Interviewer: The starting design is a nanobody against an addiction module antitoxin from Cyanophyceae.

The target sequence is: MVEIRFTEPFRKRIKKLAKRYRSIQKDIAPIIKQLQEGILIGEQITDIKATVFKVRAKNSDIPSGKSGGYRLIYQVISPTLILLLVIYAKSDQITISSTEIKRLIQETFNQ

The nanobody sequence is: QVQLVESGGGLVQPGRSLRLSCAASGYTVSLYTTAWYRQAPGKQRELVASISSTGRTNYADSVKGRFTISRDNGKNTVYLQMNSLKPEDTAVYYCNVDLFDYWGQGTQVTVSS

Predicted starting complex, target first:
């Protein structure tokens, strides 16, 4: 069983998203469950020294056929600990830079 | 749609016990932190206890040693065992999913002689 921690930047973003997208819990639940089981889903971000992944989740609150969904960025700290660093809706933000991800990692470390 | 339904409240004498239940639907209790809050009339809502996805628990100082939060993943239910109840525990008790700010409707606990 892997511990999943939701960092303060992640919590802040998901609370805002949850106000607009009422099904967000259902949409991200499969991802959280797989991570708790130790399944490292998504694509590794290779230009960052830390072990960081980007994963897509559907957004069931937007019409079918529209480009979108959520992106979650997570960091593997140990075999038993994963930090969720950030979530964004593709409709709000096209991508997130490696520089911003590195900054979020540093902020989480200082906390 | 997420629903959190609290039950188990009631009127009890000081020193007695109650067990509150928070039955969740549309939400899996083992994925997130679930918390119990309480609100007495004219007071701010306060955190009572929380349980994380891995089972780590936290308690307010005023209830430590008397209250126990627990979870049954098979029933998708979170419990609050309340022992040695005092009049100052009188409140409406709510369960909450911290990450998404989902709340139940609450259950009344009244401790009075």
């Amino acid at each position: 069983m892997v511990e999943i921690r939701f960092t303060e930047p992640f919590r802040k973003r998901i609370k805002k998203l949850a106000k607009r997208y009422r099904s967000i819990q259902k949409d991200i639940a499969p991802i959280i469950k797989q991570l708790q089981e130790g399944i490292l889903i998504g694509e590794q971000i290779t230009d960052i020294k830390a072990t960081v992944f980007k994963v897509r989740a559907k957004n069931s609150d937007i019409p079918s056929g529209k480009s979108g969904g959520y992106r979650l960025i997570y960091q593997v700290i140990s075999p038993t600990l994963i930090l969720l660093l950030v979530i964004y809706a593709k409709s709000d933000q096209i991508t997130i830079s490696s520089t911003e991800i590195k900054r979020l990692i540093q902020e989480t470390f200082n906390q | 749609q997420v629903q959190l339904v609290e039950s188990g409240g009631g009127l009890v004498q000081p020193g007695r016990s109650l067990r509150l239940s928070c039955a969740a639907s549309g939400y899996t209790v083992s994925l997130y932190t679930t918390a119990w809050y309480r609100q007495a009339p004219g007071k701010q809502r306060e955190l009572v206890a929380s349980i994380s996805s891995t089972g780590r628990t936290n308690y307010a100082d005023s209830v430590k040693g008397r209250f126990t939060i627990s979870r049954d993943n098979g029933k998708n239910t979170v419990y609050l065992q309340m022992n040695s109840l005092k009049p100052e525990d009188t409140a409406v008790y709510y369960c909450n999913v911290d990450l998404f700010d989902y709340w139940g409707q609450g259950t009344q606990v009244t401790v009075s002689s």

Numbering runs sequentially along each chain, with no antibody scheme. How does the binder sit?

Designer: In CDR3, its Leu99 and Phe100 cover a hydrophobic patch around target Phe6, Phe10, Ile14 and Ile28, while its Asp98 pairs with target Arg11. CDR1 lies along the target helix bearing Gln25 and Ile32, and CDR2 reaches the strand bearing Glu3. Every structure and outcome here is computed, and none is confirmed by measurement.

Interviewer: The first trial is L31Y/F100Y. What do those binder residues touch?

Designer: Leu31 rests against target Ala29, Ile32 and Lys33, and Phe100 against target Ile14, Ile24, Gln25 and Ile28. The pair ranks far worse, with no dependable binding pose. A hydroxyl may suit the greasy patch poorly, but either mutation could be responsible.

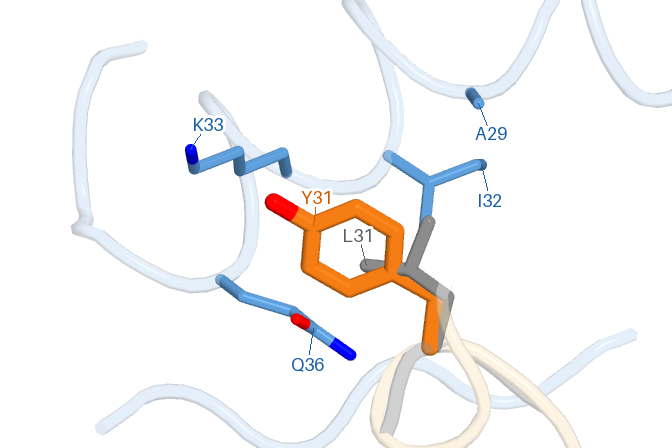
L31Y laid onto the starting pose near target Ala29, Ile32 and Lys33, with the old side chain gray, the new orange and target residues blue. The close-ups each come from a single predicted structure, whose polar contacts are dashed; the description keeps to bonds found in a majority of the models.

Interviewer: What about Y32L/R56Q?

Designer: Binder Tyr32 touches target Phe6 and hydrogen-bonds to Gln25. Binder Arg56 forms a salt bridge with target Glu3, though near the like-charged Arg5. The variant underperforms badly in silico and cannot be placed reliably. Giving up both polar links at once may cost too much.

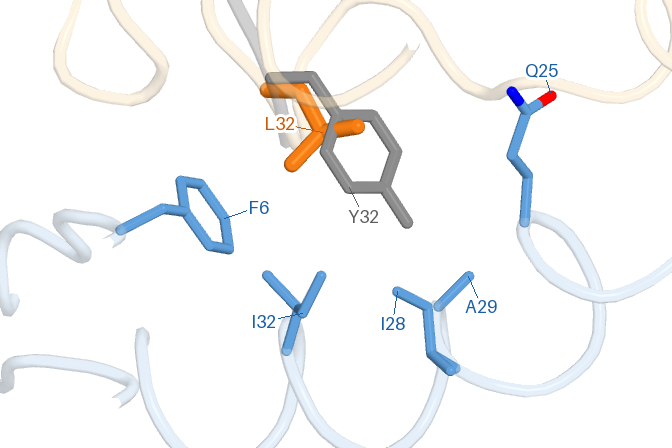
Y32L beside target Phe6, Gln25 and Ile28.

Interviewer: And L31I/T54L?

Designer: Binder Leu31 lies on the target helix, and Thr54 against target Glu3. The ranking is essentially unchanged, so the starting design remains the parent sequence, the best so far. Ile31 gains a backbone hydrogen bond to target Gln36 and Leu54 reaches target Met1, but Tyr32 trades target Phe6 for Ile28. Gains and losses may cancel.

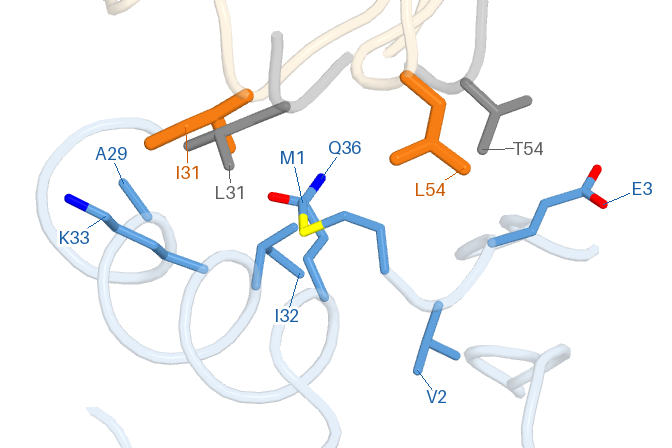
L31I/T54L with target Met1, Glu3, Ile32 and Gln36.

Interviewer: How does D98E/Y102F fare?

Designer: Binder Asp98 pairs with target Arg11, and Tyr102 leans on target Gln25. This combination is expected to hurt. Glu98 keeps the salt bridge, while Phe102 has no lasting contact. The missing hydroxyl could matter, as could the longer acid.

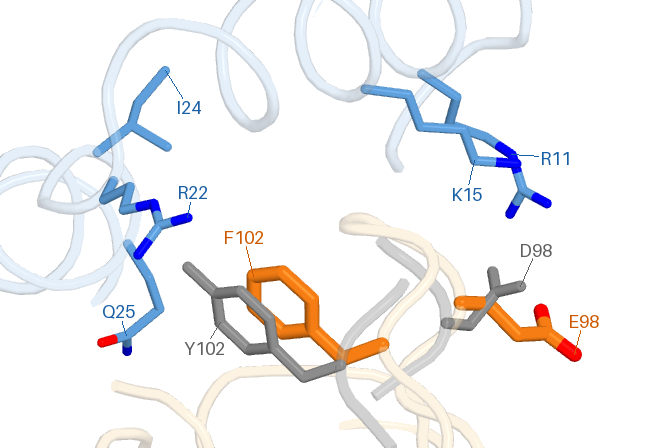
D98E/Y102F near target Arg11 and Gln25.

Interviewer: What happens with L31E/F100W?

Designer: Binder Leu31 covers target Ala29 and Ile32, and Phe100 sits among target Ile14, Ile24 and Ile28. The mutations are predicted to diminish binding sharply, and no convincing pose emerges. An acid on a nonpolar surface and an oversized ring are both plausible causes.

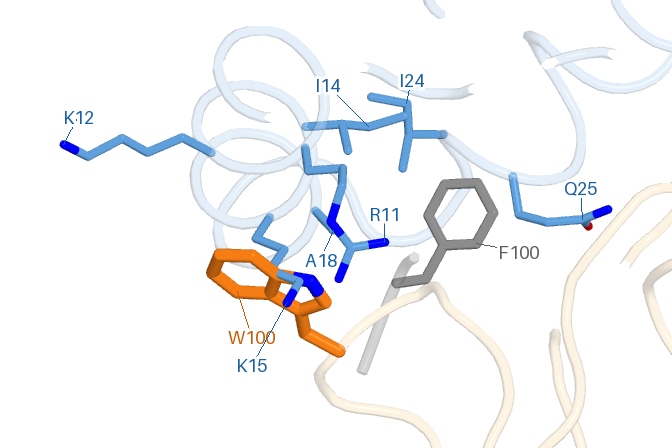
F100W laid onto the starting pose near target Ile14, Ile24 and Gln25.

Interviewer: What about L31I/L99P?

Designer: Binder Leu31 meets target Ala29, Ile32 and Lys33, and Leu99 meets target Phe6, Phe10, Arg11 and Ile14. This ranks far better and becomes the parent sequence. Pro99 keeps those neighbors, Ile31's backbone bonds to target Gln36, and binder Ser52 and Thr54 gain hydrogen bonds to target Glu3. Proline may stiffen CDR3 in a fitting shape, though neither mutation appears alone.

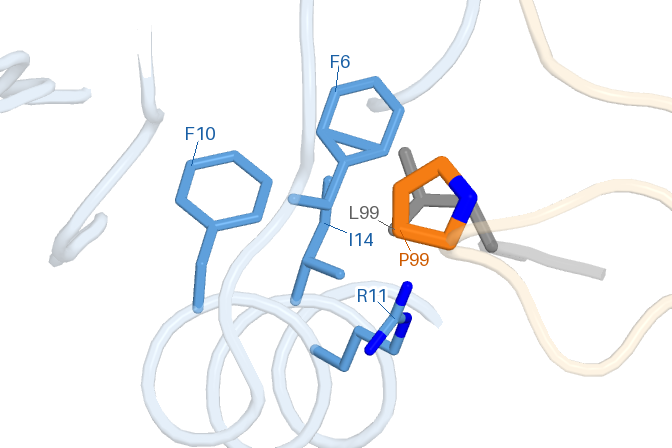
L99P against target Phe6, Phe10, Arg11 and Ile14.

Interviewer: From there, I31Y/Y32S?

Designer: Binder Ile31 touches target Ile32 and bonds to Gln36, while Tyr32 touches target Phe6 and bonds to Gln25's backbone. The result is far worse in rank. Tyr31 still lies along the helix, but Ser32 only grazes target Phe6, and binder Ser53 loses its bond to target Gln36. Serine is probably too small to fill the space.

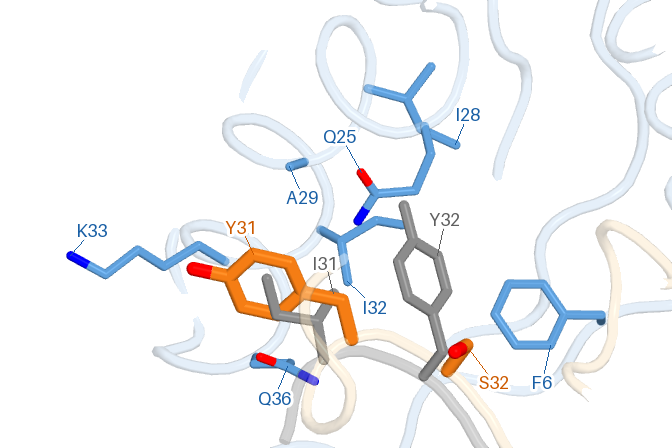
I31Y/Y32S with target Phe6, Gln25, Ile32 and Gln36.

Interviewer: And G26T/D101Q?

Designer: Binder Gly26's backbone hydrogen-bonds to target Gln25, and Asp101 lies against target Lys15. The pair underperforms in silico. Both contacts survive, so they don't explain the drop. Losing glycine's flexibility, or a negative charge beside lysine, might.

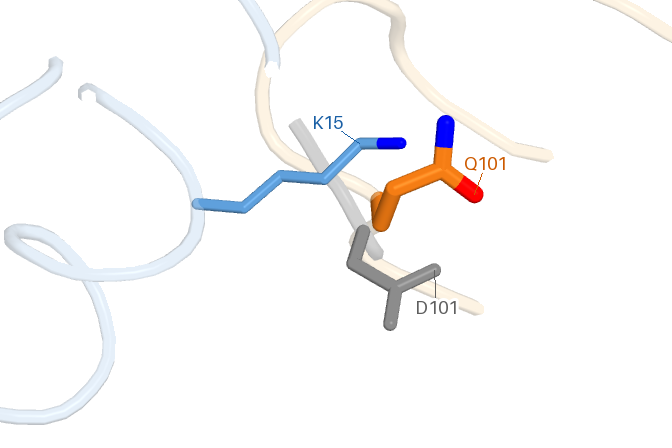
D101Q beside target Lys15.

Interviewer: What comes of P99E/Y102Q?

Designer: Binder Pro99 occupies the patch at target Phe6 and Phe10, and Tyr102 touches target Gln25. These mutations are expected to hurt greatly, leaving the pose unresolved. Even with target Arg11 nearby, burying a carboxylate among phenylalanines is likely costly.

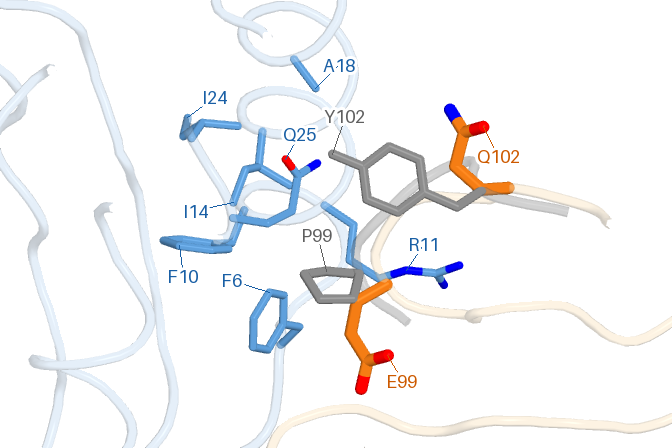
P99E/Y102Q near target Phe6, Phe10, Arg11 and Gln25.

Interviewer: How about I31T/P99M?

Designer: Binder Ile31 contacts target Ile32 and Gln36, and Pro99 the same hydrophobic patch. The variant ranks far worse and has no trustworthy pose. Methionine is nonpolar but flexible, so it may not hold the loop as proline does, and threonine offers the helix less nonpolar surface.

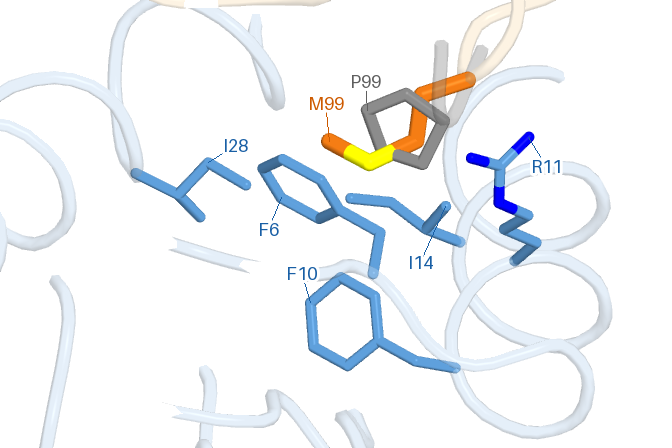
P99M with target Phe6, Phe10 and Ile14.

Interviewer: And Y27I/Y32L?

Designer: Binder Tyr27 and Tyr32 both touch target Gln25, with Tyr32 also bonding to its backbone and reaching Phe6. The pair is predicted to boost binding and is carried forward. Ile27 keeps target Gln25 and Leu32 keeps target Phe6. Binder Tyr102 gains a hydrogen bond to target Gln25, and Ile31 touches more of the helix, although Ser52 lets go of target Glu3. Smaller side chains may let CDR1 settle. Evidently Y32L can be tolerated, depending on its company.

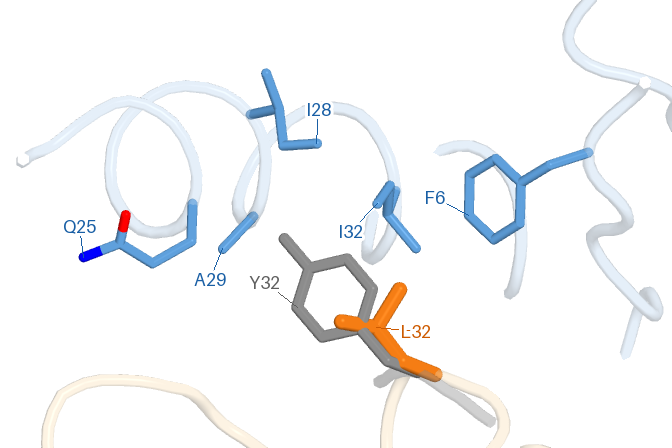
Y32L near target Phe6, Gln25 and Ile32.

Interviewer: What does L32P/D98E do?

Designer: Binder Leu32 touches target Phe6, and Asp98 pairs with target Arg11. In silico it underperforms by a wide margin, with no settled pose. Proline may distort CDR1 here. Glu98 is also suspect, appearing again in a weaker-ranked pair.

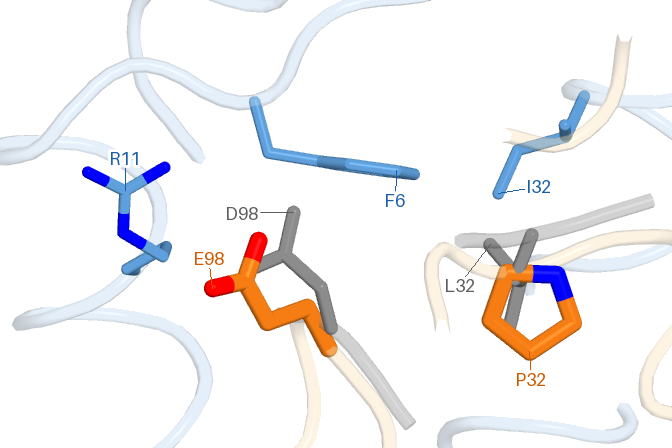
L32P/D98E with target Phe6, Arg11 and Ile32.

Interviewer: And S53F/F100I?

Designer: Binder Ser53 hydrogen-bonds to target Gln36, and Phe100 spans target Ile14, Ile24, Gln25 and Ile28. Predicted binding is much diminished, and the placement is uncertain. A ring at 53 may crowd the helix, while isoleucine may fit the patch less well than a flat phenyl group.

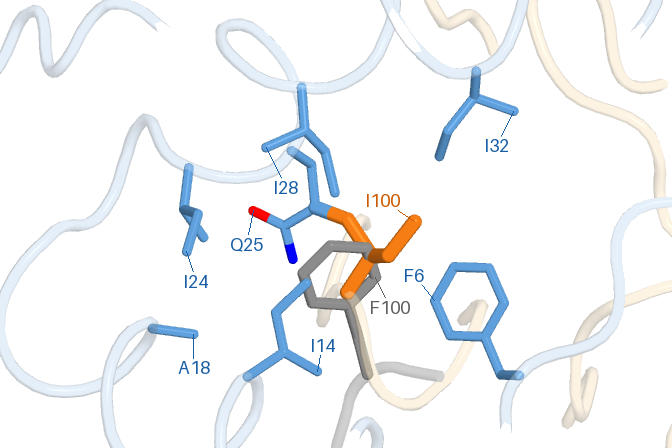
F100I among target Ile14, Ile24, Gln25 and Ile28.

Interviewer: What about I31L/P99L, restoring both starting leucines?

Designer: Binder Ile31 runs along the target from Ala29 to Gln36, and Pro99 touches target Phe6, Phe10, Arg11 and Ile14. The reversal ranks far worse. Leu31 loses target Gln36, and Leu99 keeps only target Phe6 and Ile14. That supports the isoleucine and proline pairing without separating their contributions.

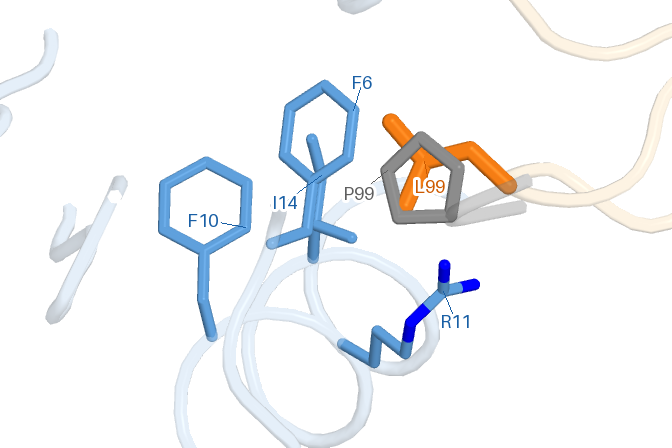
P99L against target Phe6, Phe10, Arg11 and Ile14.

Interviewer: How does I27L/P99K turn out?

Designer: Binder Ile27 rests on target Gln25, and Pro99 in the patch beside target Arg11. It is expected to hurt severely, and no reliable complex is modelled. Lysine would bring a positive charge into nonpolar surroundings next to arginine, which seems the likelier problem.

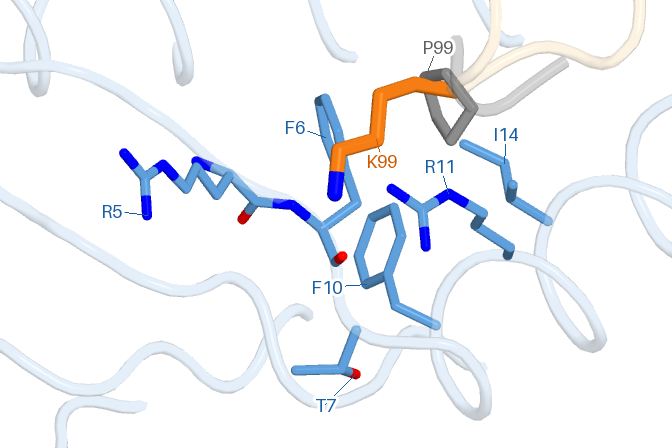
P99K laid onto the parent sequence's pose near target Phe6, Phe10 and Arg11.

Interviewer: And I31V/R56H?

Designer: Binder Ile31 contacts the helix out to target Gln36, and Arg56 forms a salt bridge with target Glu3. This one ranks worse. Val31 loses target Gln36, His56 hardly reaches target Glu3, and binder Leu32 slips off target Phe6. Shorter side chains and the lost charge may loosen both loops.

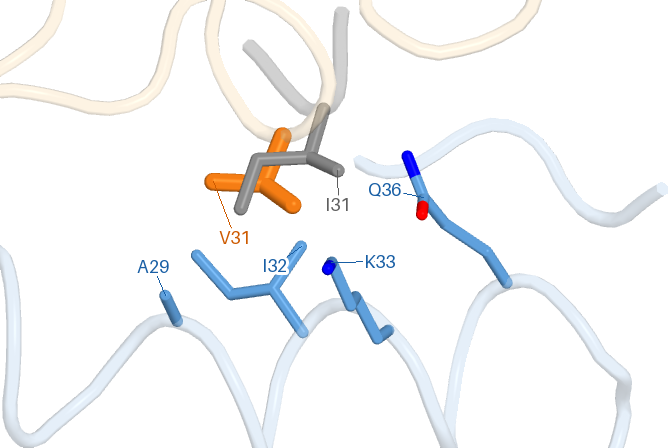
I31V beside target Ala29, Ile32, Lys33 and Gln36.

Interviewer: What about I27L/Y102H?

Designer: Binder Ile27 touches target Gln25, and Tyr102 hydrogen-bonds to it. The mutations are predicted to diminish binding. Leu27 stays in contact, but His102 has no stable partner, and binder Val2 and Gly26 also lose target Gln25. Histidine may be too short to support that cluster.

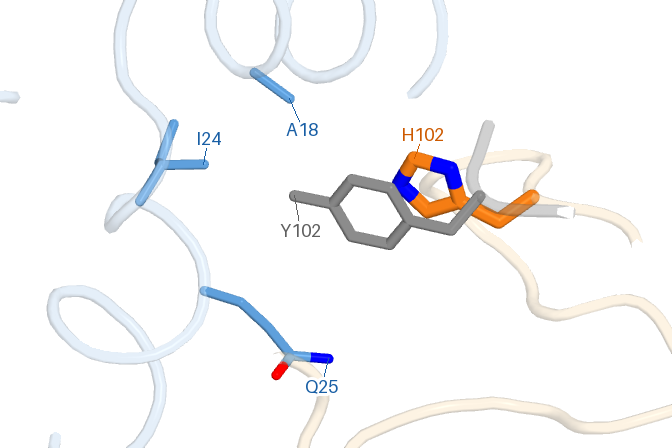
Y102H near target Ala18, Ile24 and Gln25.

Interviewer: And L32Y/S53G?

Designer: Binder Leu32 touches target Phe6, and Ser53 bonds to target Gln36. The variant outperforms the parent sequence in silico and replaces it. Tyr32 now meets target Phe6, Gln25, Ile28 and Ile32 and bonds to Gln25's backbone. Gly53 only brushes target Gln36, but binder Ser52 regains target Glu3. The ring probably fills its space more fully, and glycine may let CDR2 adjust.

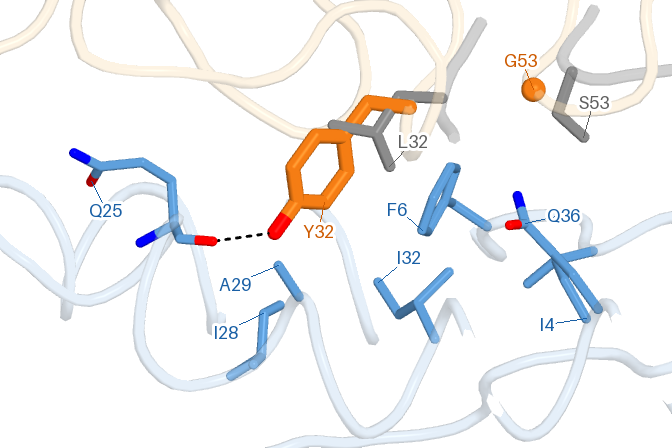
L32Y/S53G with target Phe6, Gln25, Ile28, Ile32 and Gln36.

Interviewer: What happens with D98V/P99F?

Designer: Binder Asp98 pairs with target Arg11, and Pro99 nestles against target Phe6, Phe10, Arg11 and Ile14. The pair ranks far worse. Val98 makes no lasting contact, and Phe99 retains only target Phe6 and Arg11. The salt bridge is gone, and the ring probably cannot seat as proline does.

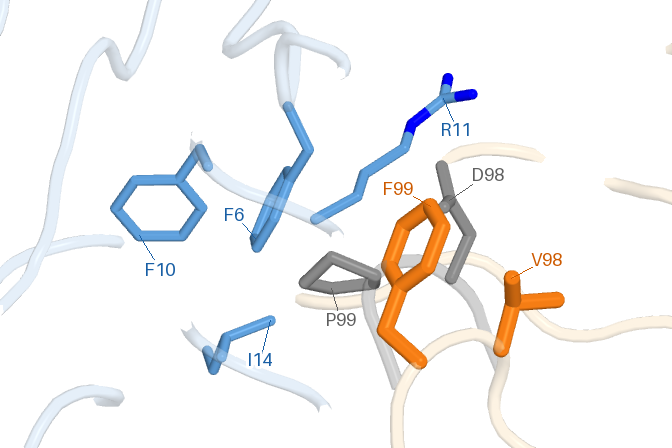
D98V/P99F near target Phe6, Phe10, Arg11 and Ile14.

Interviewer: Which design is best overall?

Designer: The one carrying Y27I/L31I/S53G/L99P. It ranks far better than the start, and its predicted interface is confident.

Its sequence is: QVQLVESGGGLVQPGRSLRLSCAASGITVSIYTTAWYRQAPGKQRELVASISGTGRTNYADSVKGRFTISRDNGKNTVYLQMNSLKPEDTAVYYCNVDPFDYWGQGTQVTVSS

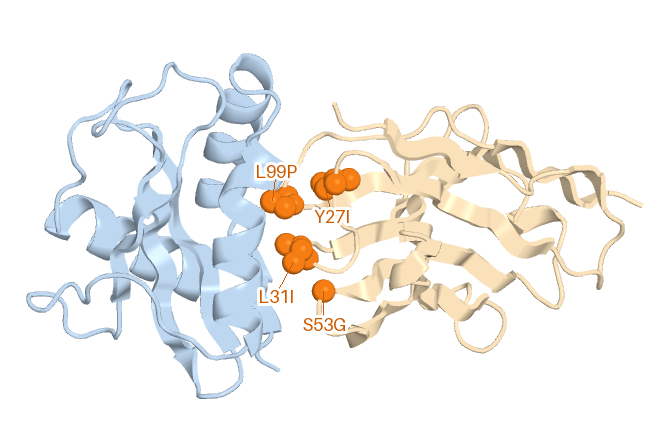
The final complex, with the target pale blue, the binder pale orange and side chains that differ from the start as orange spheres.

Interviewer: So what does this target want from a binder?

Designer: The predictions favor a nonpolar CDR3 tip, with compact, rigid Pro99 against target Phe6, Phe10 and Ile14, and Phe100 beside it. Acids flank them, Asp98 at target Arg11 and Asp101 at target Lys15. In CDR1, they favor Ile31 along the helix and a large side chain at 32, tyrosine in the best design. Target Gln25 is a hub for binder Gly26, Ile27, Tyr32 and Tyr102. In CDR2, they favor Ser52, Thr54 and Arg56 around target Glu3, with a small residue at 53.

They disfavor charged or bulky residues at 99, serine or proline at 32, and replacing Asp98, Phe100 or Tyr102. Since every trial pairs mutations, each single-position preference remains an inference.